Target, an MmcQ/YjbR family DNA-binding protein from a Chloroflexota bacterium (possibly a single domain of it): MTDRSNGHGPSDLAAAVELAVAGLDDVERREAESAVEFARAGRVFAVVEGQSASYRLTPAVARAALGTPDTTPSQRGSDWVTFRPLTLDRFALDRAIAWLESAWRKAAT

Starting binder, a 115-residue nanobody: QVQLQESGGGLVQPGGSLRLSCAASGSTISRHLLGWYRQPPGKQREWVATINPVGMTIYADSVKGRFAISRDNAKNTVYLQMNDLKPEDTAVYYCNAYRLGTSSWGQGTQVTVSS

Predicted complex (target, then binder):
């Protein structure tokens, strides 16, 4: 039993990303103080931190993602997009999963 | 390629329980993200619960503690156990199977919670 759910618990986005990552092949997971990093072949492609997820995307996909709600450029690099939805509704869940898989595919090379 | 068929919906009084089933055919679903969604009358389809290939689950806040999603890969089936049902749970319930960019949806089953 944990107390992190009192009031309005930990970010559901983090849980959704973790859940989706578990179905992807060849993912290395590294937990740090405030972030969880996911890598493929040593290349970090996604990071979950607090109530946000950051994804390393192709330039075209990153540009398209930045045209959608709750996204911002990332200090991690020009091909990174940070996603911070206020609630995890159907559309936010779909985007979180799709970008995770896109980032995972990009990391293959 | 995956075909999904929901069953188990019906009319139930508040506080009651129902178990929905979603049978898959055409392909195995053992590597899919499986989910339940619902569409209340006059509203958009909303997410309810998701289960991944290794059994990790996540729930919408409105159903946490009352609903339980599960999978039986041997039967190629996903379930939703719904307890302590409320009038607000009235909706058409859809199952979803997702893998690597491809989603398949069932045709839906009606759940009505009414005194």
């Amino acid at each position: 039993m944990t107390d992190r759910s009192n009031g309005h618990g930990p970010s559901d986005l983090a849980a959704a990303v973790e859940l989706a990552v578990a179905g992807l092949d060849d993912v290395e997971r590294r937990e740090a103080e405030s972030a969880v990093e996911f890598a493929r072949a040593g290349r970090v492609f996604a990071v979950v931190e607090g109530q946000s997820a950051s994804y390393r995307l192709t330039p075209a996909v990153a540009r398209a993602a930045l045209g959608t709600p709750d996204t911002t450029p990332s200090q991690r690099g020009s091909d990174w997009v940070t996603f911070r939805p206020l609630t995890l509704d159907r559309f936010a869940l779909d985007r979180a999963i799709a970008w995770l898989e896109s980032a995972w595919r990009k990391a293959a090379t | 390629q995956v075909q999904l068929q929901e069953s188990g919906g019906g009319l139930v009084q508040p506080g009651g329980s129902l178990r929905l089933s979603c049978a898959a055919s055409g392909s195995t679903i053992s590597r899919h993200l499986l989910g339940w969604y619902r569409q209340p009358p006059g509203k958009q389809r909303e997410w309810v619960a998701t289960i991944n290939p290794v059994g990790m689950t996540i729930y919408a806040d409105s159903v946490k503690g009352r609903f339980a999603i599960s999978r039986d890969n041997a039967k190629n089936t996903v379930y939703l156990q719904m307890n302590d049902l409320k009038p607000e749970d009235t909706a058409v319930y859809y199952c979803n199977a997702y893998r690597l960019g491809t989603s398949s949806w069932g045709q839906g089953t009606q759940v009505t919670v009414s005194s």

The target site was mostly helical, with one face running from Asp12 to Asp25 and another from Leu88 to Trp104. Residues are numbered sequentially along each chain, without an antibody numbering scheme. All structures and binding effects described here were computed, not measured.

In the starting model, the binder's Leu33, Thr50, Asn52, Met56 and Ile58 gathered around target Leu19, and its framework residues Tyr37, Arg45 and Trp47 lay against target Arg90. Binder Arg31 and Lys64 formed salt bridges with target Asp25 and Asp12, respectively, while Tyr98 and Gly101 in CDR3 hydrogen-bonded to target Glu101. Each step was applied to the best design so far and compared with it.

Step 1 introduced R31W + N52R, following which the binder was predicted to bind far more weakly. In CDR1, Arg31 had paired with target Asp25, and in CDR2, Asn52 had rested on target Leu19 while hydrogen-bonding to its backbone. Tryptophan carries no charge, and arginine is much longer than asparagine, so either edit could have been disruptive. No reliable bound arrangement emerged, and the starting design was kept.

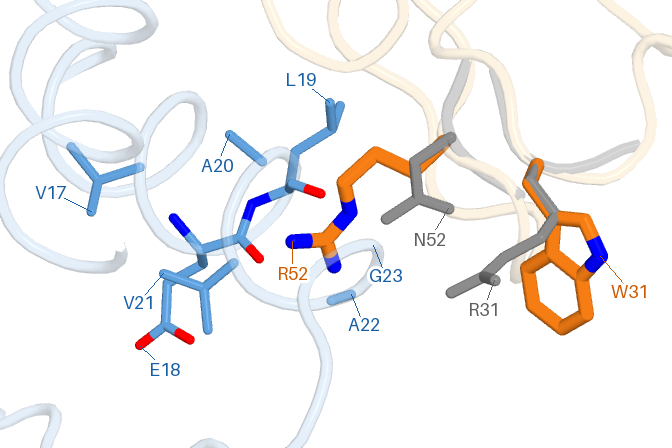
R31W + N52R overlaid on the earlier pose near target Leu19, Ala20 and Gly23, with old side chains in gray, new ones in orange and target residues in blue. Each close-up shows one of several predicted models, with close polar atoms joined by dashes; the text goes by what most predictions agree on, which may be fewer bonds.

In step 2, the binder with S30R + Y98R was expected to bind far more avidly than the best design so far. Tyr98 had contacted target Ile97 and hydrogen-bonded to target Glu101. Arg98 kept the Ile97 contact and formed salt bridges with target Asp94 and Glu101, consistent with a long, positively charged side chain suiting this acidic stretch of helix. Binder position 30 made no lasting contact as either residue, which made Y98R the likelier cause, although it was not tested alone. Both edits were carried forward.

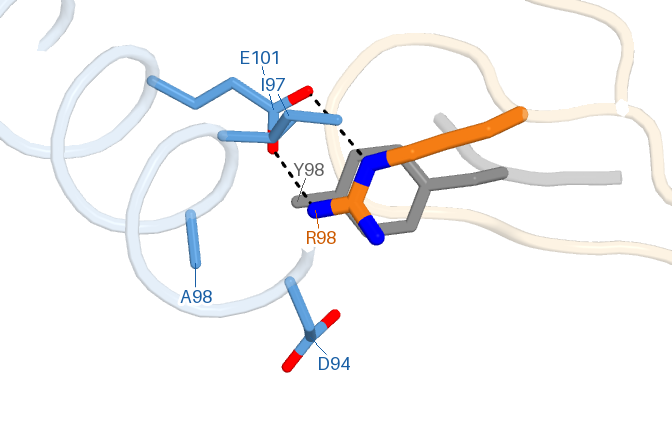
Y98R beside target Asp94, Ile97, Ala98 and Glu101.

For step 3, N52I + Y59H, the predicted result was much poorer binding. Isoleucine could offer a nonpolar surface to target Leu19 but could not reproduce the hydrogen bond from binder Asn52 to that residue's backbone. Binder Tyr59 had only grazed target His8, so the edit at 52 seemed the more consequential. The variant could not be placed with confidence and was dropped.

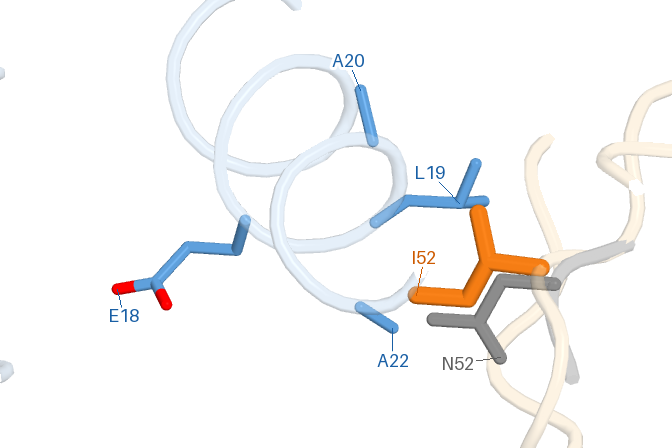
N52I overlaid on the earlier pose near target Glu18, Leu19, Ala20 and Ala22.

After N52V + T57S in step 4, modelled binding was far weaker. Valine is close to asparagine in size, but its branched hydrocarbon side chain cannot hydrogen-bond to the target backbone. The other edit removed just a methyl group from binder Thr57, which had been at the fringe of target Leu19. With no dependable complex to inspect, the lost hydrogen bond was only a plausible explanation, and neither edit was retained.

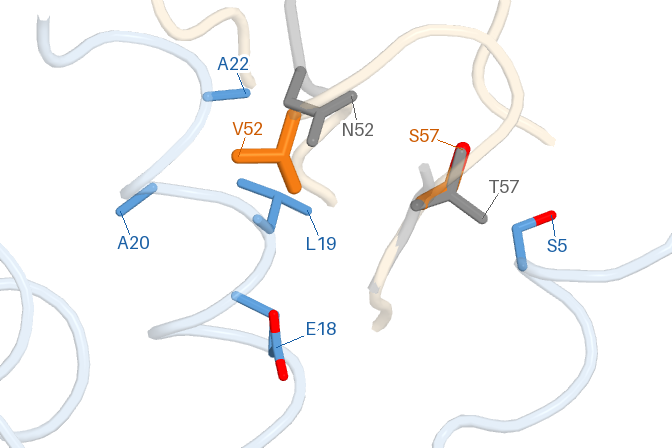
N52V + T57S overlaid on the earlier pose near target Ser5, Glu18 and Leu19.

The step 5 variant, Y59Q + G101S, was expected to bind much less avidly than the best design so far. Binder Gly101 had hydrogen-bonded through its backbone to target Glu101. Serine has the same backbone groups, but adding a side chain may have crowded the contact or restricted the shape of CDR3. Binder Tyr59 had contributed little direct contact, though a role in supporting CDR2 could not be excluded. The variant's position on the target was uncertain, and it was set aside.

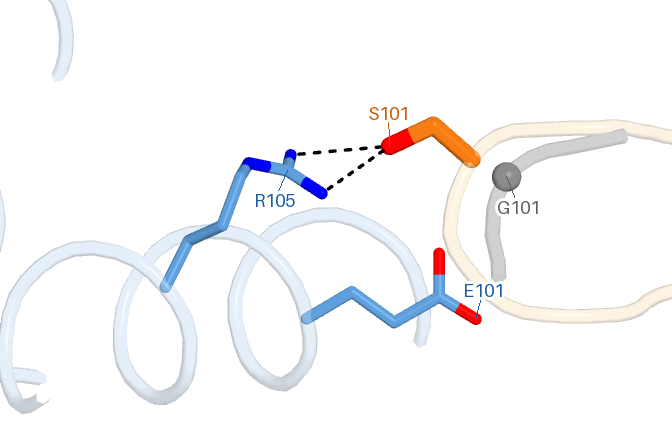
G101S near target Glu101 and Arg105.

Step 6 tested I58G + R98N, and the prediction was much poorer binding. Binder Ile58 had covered a nonpolar patch formed by target Ala15, Ala16 and Leu19, which glycine has no side chain to fill. Asparagine at binder position 98 lacked both the reach and the charge that had linked arginine to target Asp94 and Glu101. These edits affected both faces of the site at once, no credible pose was found, and the pair was discarded.

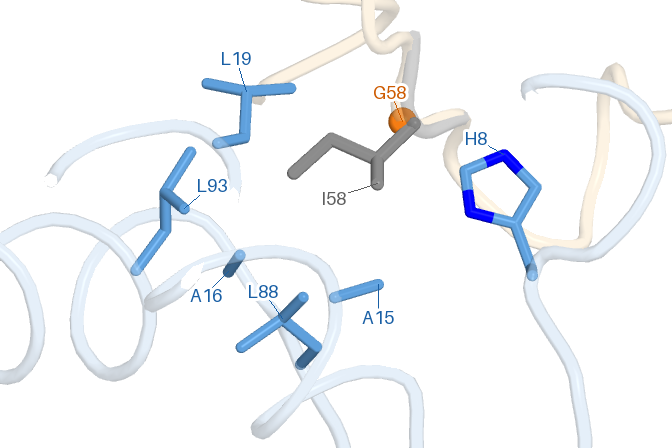
I58G overlaid on the earlier pose near target Ala15, Ala16 and Leu19.

Following R31A + T57L in step 7, the binder was computed to bind far more weakly. Alanine removed the charge that binder Arg31 had presented to target Asp25. Leucine replaced the small, polar Thr57 of the binder with a bulkier group at the edge of target Leu19, possibly disturbing the neighbouring CDR2 contacts. The model gave no trustworthy complex, and the edits were not kept.

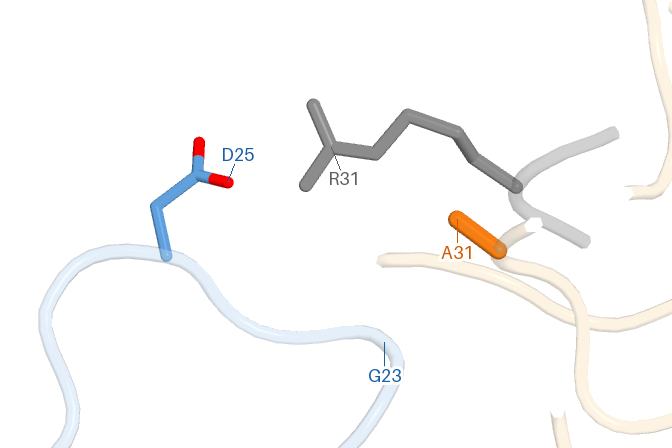
R31A near target Gly23 and Asp25.

In step 8, R98F + L100Q was expected to leave the binder much less avid than the best design so far. Phenylalanine at 98 might still have lain against target Ile97, but it could not pair with the nearby carboxylates. Binder Leu100 had lightly brushed target Gly23, Leu24, Glu101 and Trp104, and glutamine made that position more polar. Without a well-defined binding mode, the two effects could not be separated, and both edits were abandoned.

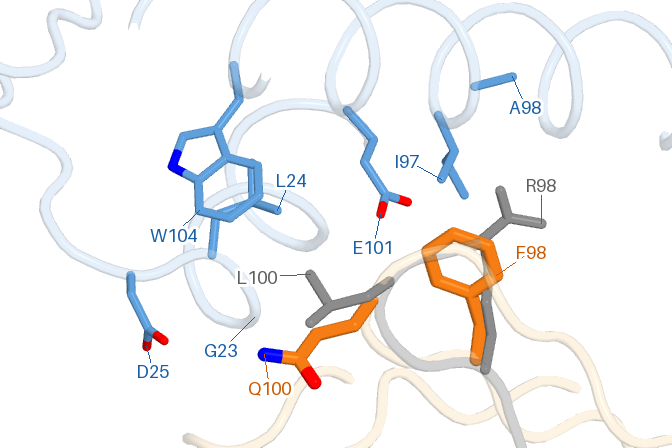
R98F + L100Q near target Leu24, Ile97, Glu101 and Trp104.

For R31K + R98K, in step 9, the computed outcome was much poorer binding. Both edits preserved positive charge, yet the variant had no convincing pose and was rejected. Lysine is shorter than arginine and lacks its flat guanidinium group, which can donate hydrogen bonds in several directions. This suggested that charge alone was insufficient in at least one place, either opposite target Asp25 or opposite target Asp94 and Glu101.

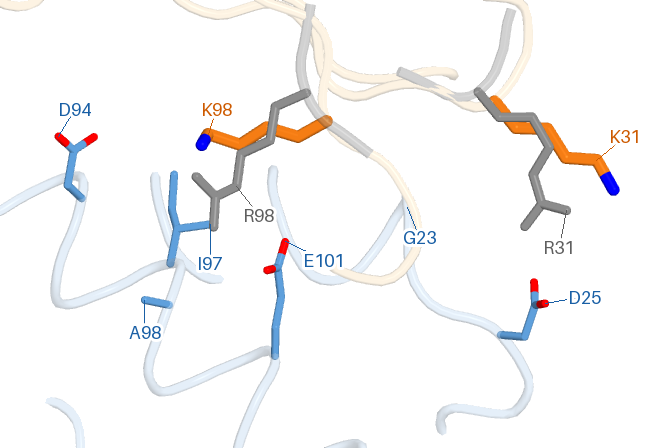
R31K + R98K near target Asp25, Asp94 and Glu101.

With P53Y + I58Y in step 10, predicted binding became far weaker. Binder Pro53 had made no consistent target contact, but its rigid ring may have helped to position the adjacent Asn52. Tyrosine at 58 may have been too large for the space that isoleucine occupied against target Ala15, Ala16 and Leu19. The bound arrangement was unresolved, and the best design so far was unchanged.

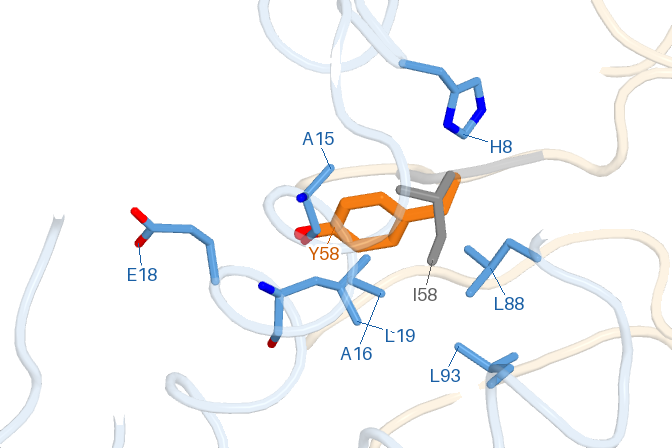
I58Y overlaid on the earlier pose near target Ala15, Ala16 and Leu19.

The binder with N52V + Y59N, from step 11, was expected to bind far less avidly than the best design so far. As in step 4, valine removed the side-chain hydrogen bond to the backbone of target Leu19, this time alongside loss of the binder's aromatic ring near target His8. A similar result with a different partner edit strengthened the case against Val52. The variant again lacked a reliable pose and was not pursued.

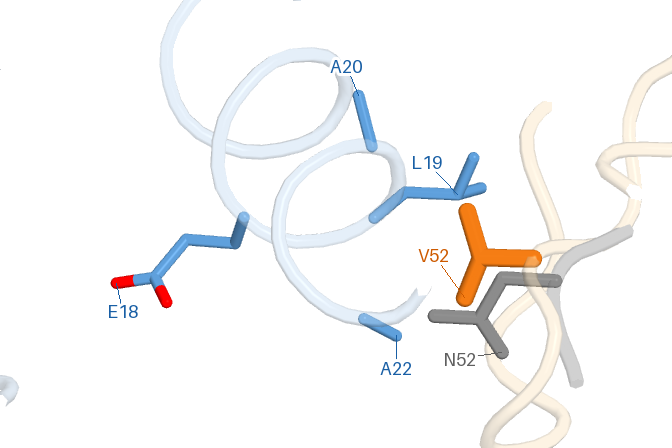
N52V overlaid on the earlier pose near target Glu18, Leu19 and Ala20.

Step 12 combined N52D + L100Y, for which the prediction was much poorer binding. Aspartate resembles asparagine in shape but cannot ordinarily donate a hydrogen bond, and it would have brought negative charge close to target Leu19 and the acidic Glu18. Tyrosine added bulk where binder Leu100 had loosely approached target Leu24 and Trp104. No dependable complex was available to distinguish these possibilities, and neither edit was adopted.

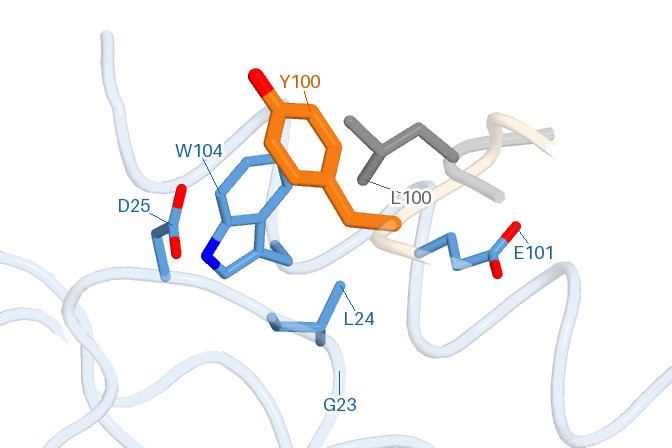
L100Y near target Leu24, Glu101 and Trp104.

Following H32N + T57S in step 13, the binder was predicted to bind more strongly. Binder position 32 had no persistent target contact before or after, and Ser57 skimmed target Leu19 much as threonine had, so these contacts did not explain the gain. Elsewhere, binder Leu100 now rested on target Trp104, while Arg98 kept target Ile97 and Glu101 but no longer bridged to Asp94. Both edits were carried forward, and the acceptance of T57S here pointed further to N52V as the liability in step 4.

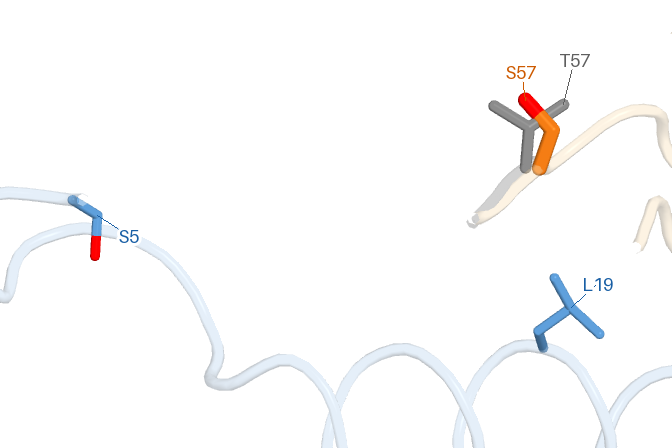
T57S near target Ser5 and Leu19.

In step 14, the binder with R98Q + L100K was expected to bind far less avidly than the best design so far. Glutamine could hydrogen-bond to target Glu101 but could not replace the salt bridge from binder Arg98. Lysine traded the branched, nonpolar contact of binder Leu100 with target Trp104 for a flexible, charged group. Moving the positive charge along CDR3 apparently did not compensate, as no credible pose was obtained, and the variant was discarded.

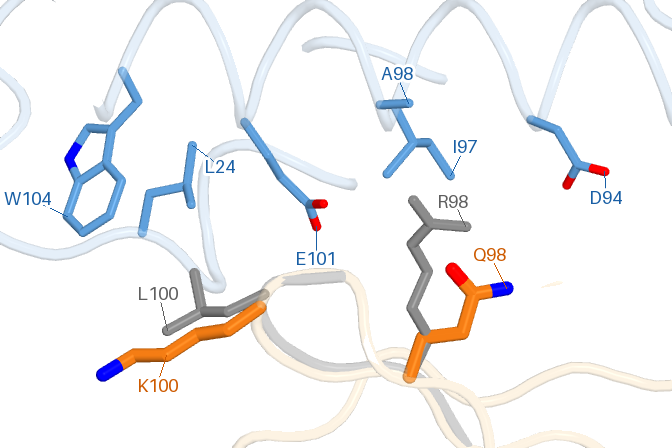
R98Q + L100K overlaid on the earlier pose near target Ile97, Glu101 and Trp104.

For step 15, R31F + I58R, the modelled result was much poorer binding. Phenylalanine could not maintain the binder's salt bridge with target Asp25. Arginine at 58 put a long, charged side chain over the nonpolar surface of target Ala15, Ala16 and Leu19, probably a poor match despite the acidic residues nearby. The variant could not be confidently positioned and was dropped.

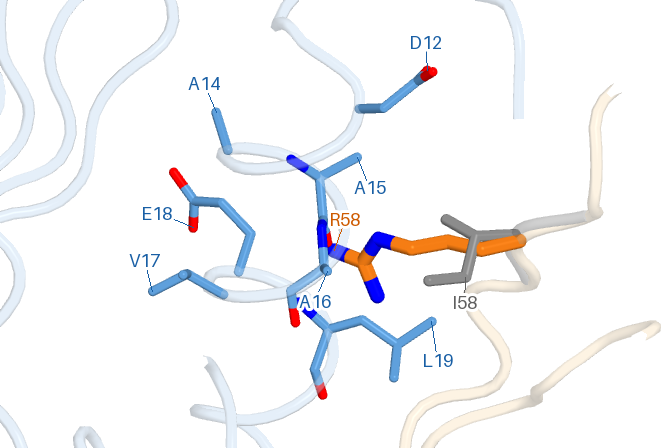
I58R overlaid on the earlier pose near target Asp12, Ala15, Ala16 and Leu19.

After R31L + L100F in step 16, the binder was predicted to bind more weakly, though the decline was smaller than the earlier ones. Binder Phe100 kept the contact with target Trp104 and extended to target Leu24 and Glu101. However, binder Leu31 made no stable contact in place of the salt bridge with target Asp25, and binder Leu33 lost its contact with target Ala20. The losses in CDR1 may have outweighed the broader contact in CDR3, and neither edit was kept.

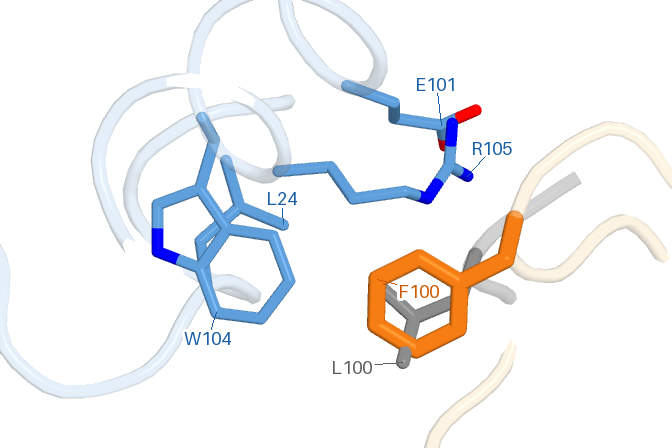
L100F near target Leu24, Glu101 and Trp104.

The best design overall came from step 13 and carried S30R + H32N + T57S + Y98R. It was predicted to bind far more strongly than the starting binder, with a confidently modelled interface.

Final binder: QVQLQESGGGLVQPGGSLRLSCAASGSTIRRNLLGWYRQPPGKQREWVATINPVGMSIYADSVKGRFAISRDNAKNTVYLQMNDLKPEDTAVYYCNARRLGTSSWGQGTQVTVSS

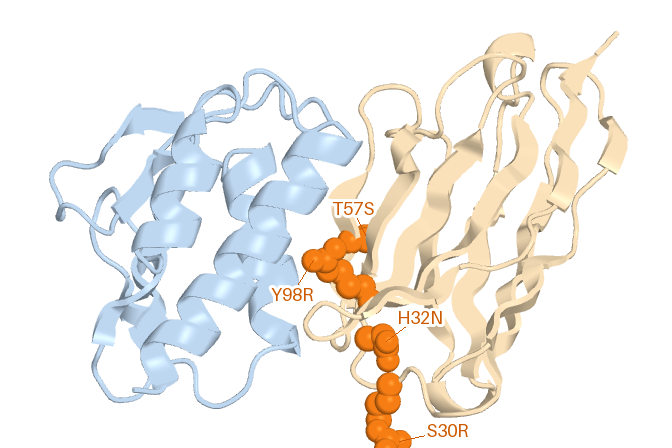
The whole final complex, with the target in pale blue, the binder in pale orange and the side chains that differ from the start as orange spheres.

Because every edit was made in a pair, the preferences at single positions remained inferences. The predictions favored a binder with arginine at 98, lying along target Ile97 and pairing with Glu101, and arginine at 31, pairing with target Asp25. Around target Leu19, they favored a compact hydrogen-bond donor, asparagine, at binder position 52 and a medium-sized aliphatic residue, isoleucine, at 58. In CDR3, the preferred design had Leu100 against target Trp104 and Gly101 offering its backbone to target Glu101.

Other binder contacts were never varied: Leu33 on target Ala20 and Ile97, Met56 on target Glu18 and Leu19, Arg99 at the backbone of target Gly23, the framework cluster around target Arg90, and Lys64 with target Asp12. Binder Asp61 also remained close to the like-charged target Asp12, an untested possible weakness.

The predictions disfavored variants that replaced either key binder arginine, even when both became lysine, or that put nonpolar, acidic or long side chains at 52. They also disfavored those with glycine, tyrosine or arginine at 58, or with substitutions at 53, 59 or 101. Overall, they favored meeting the target's acidic residues with arginine while preserving a close, uncharged fit around its Leu19.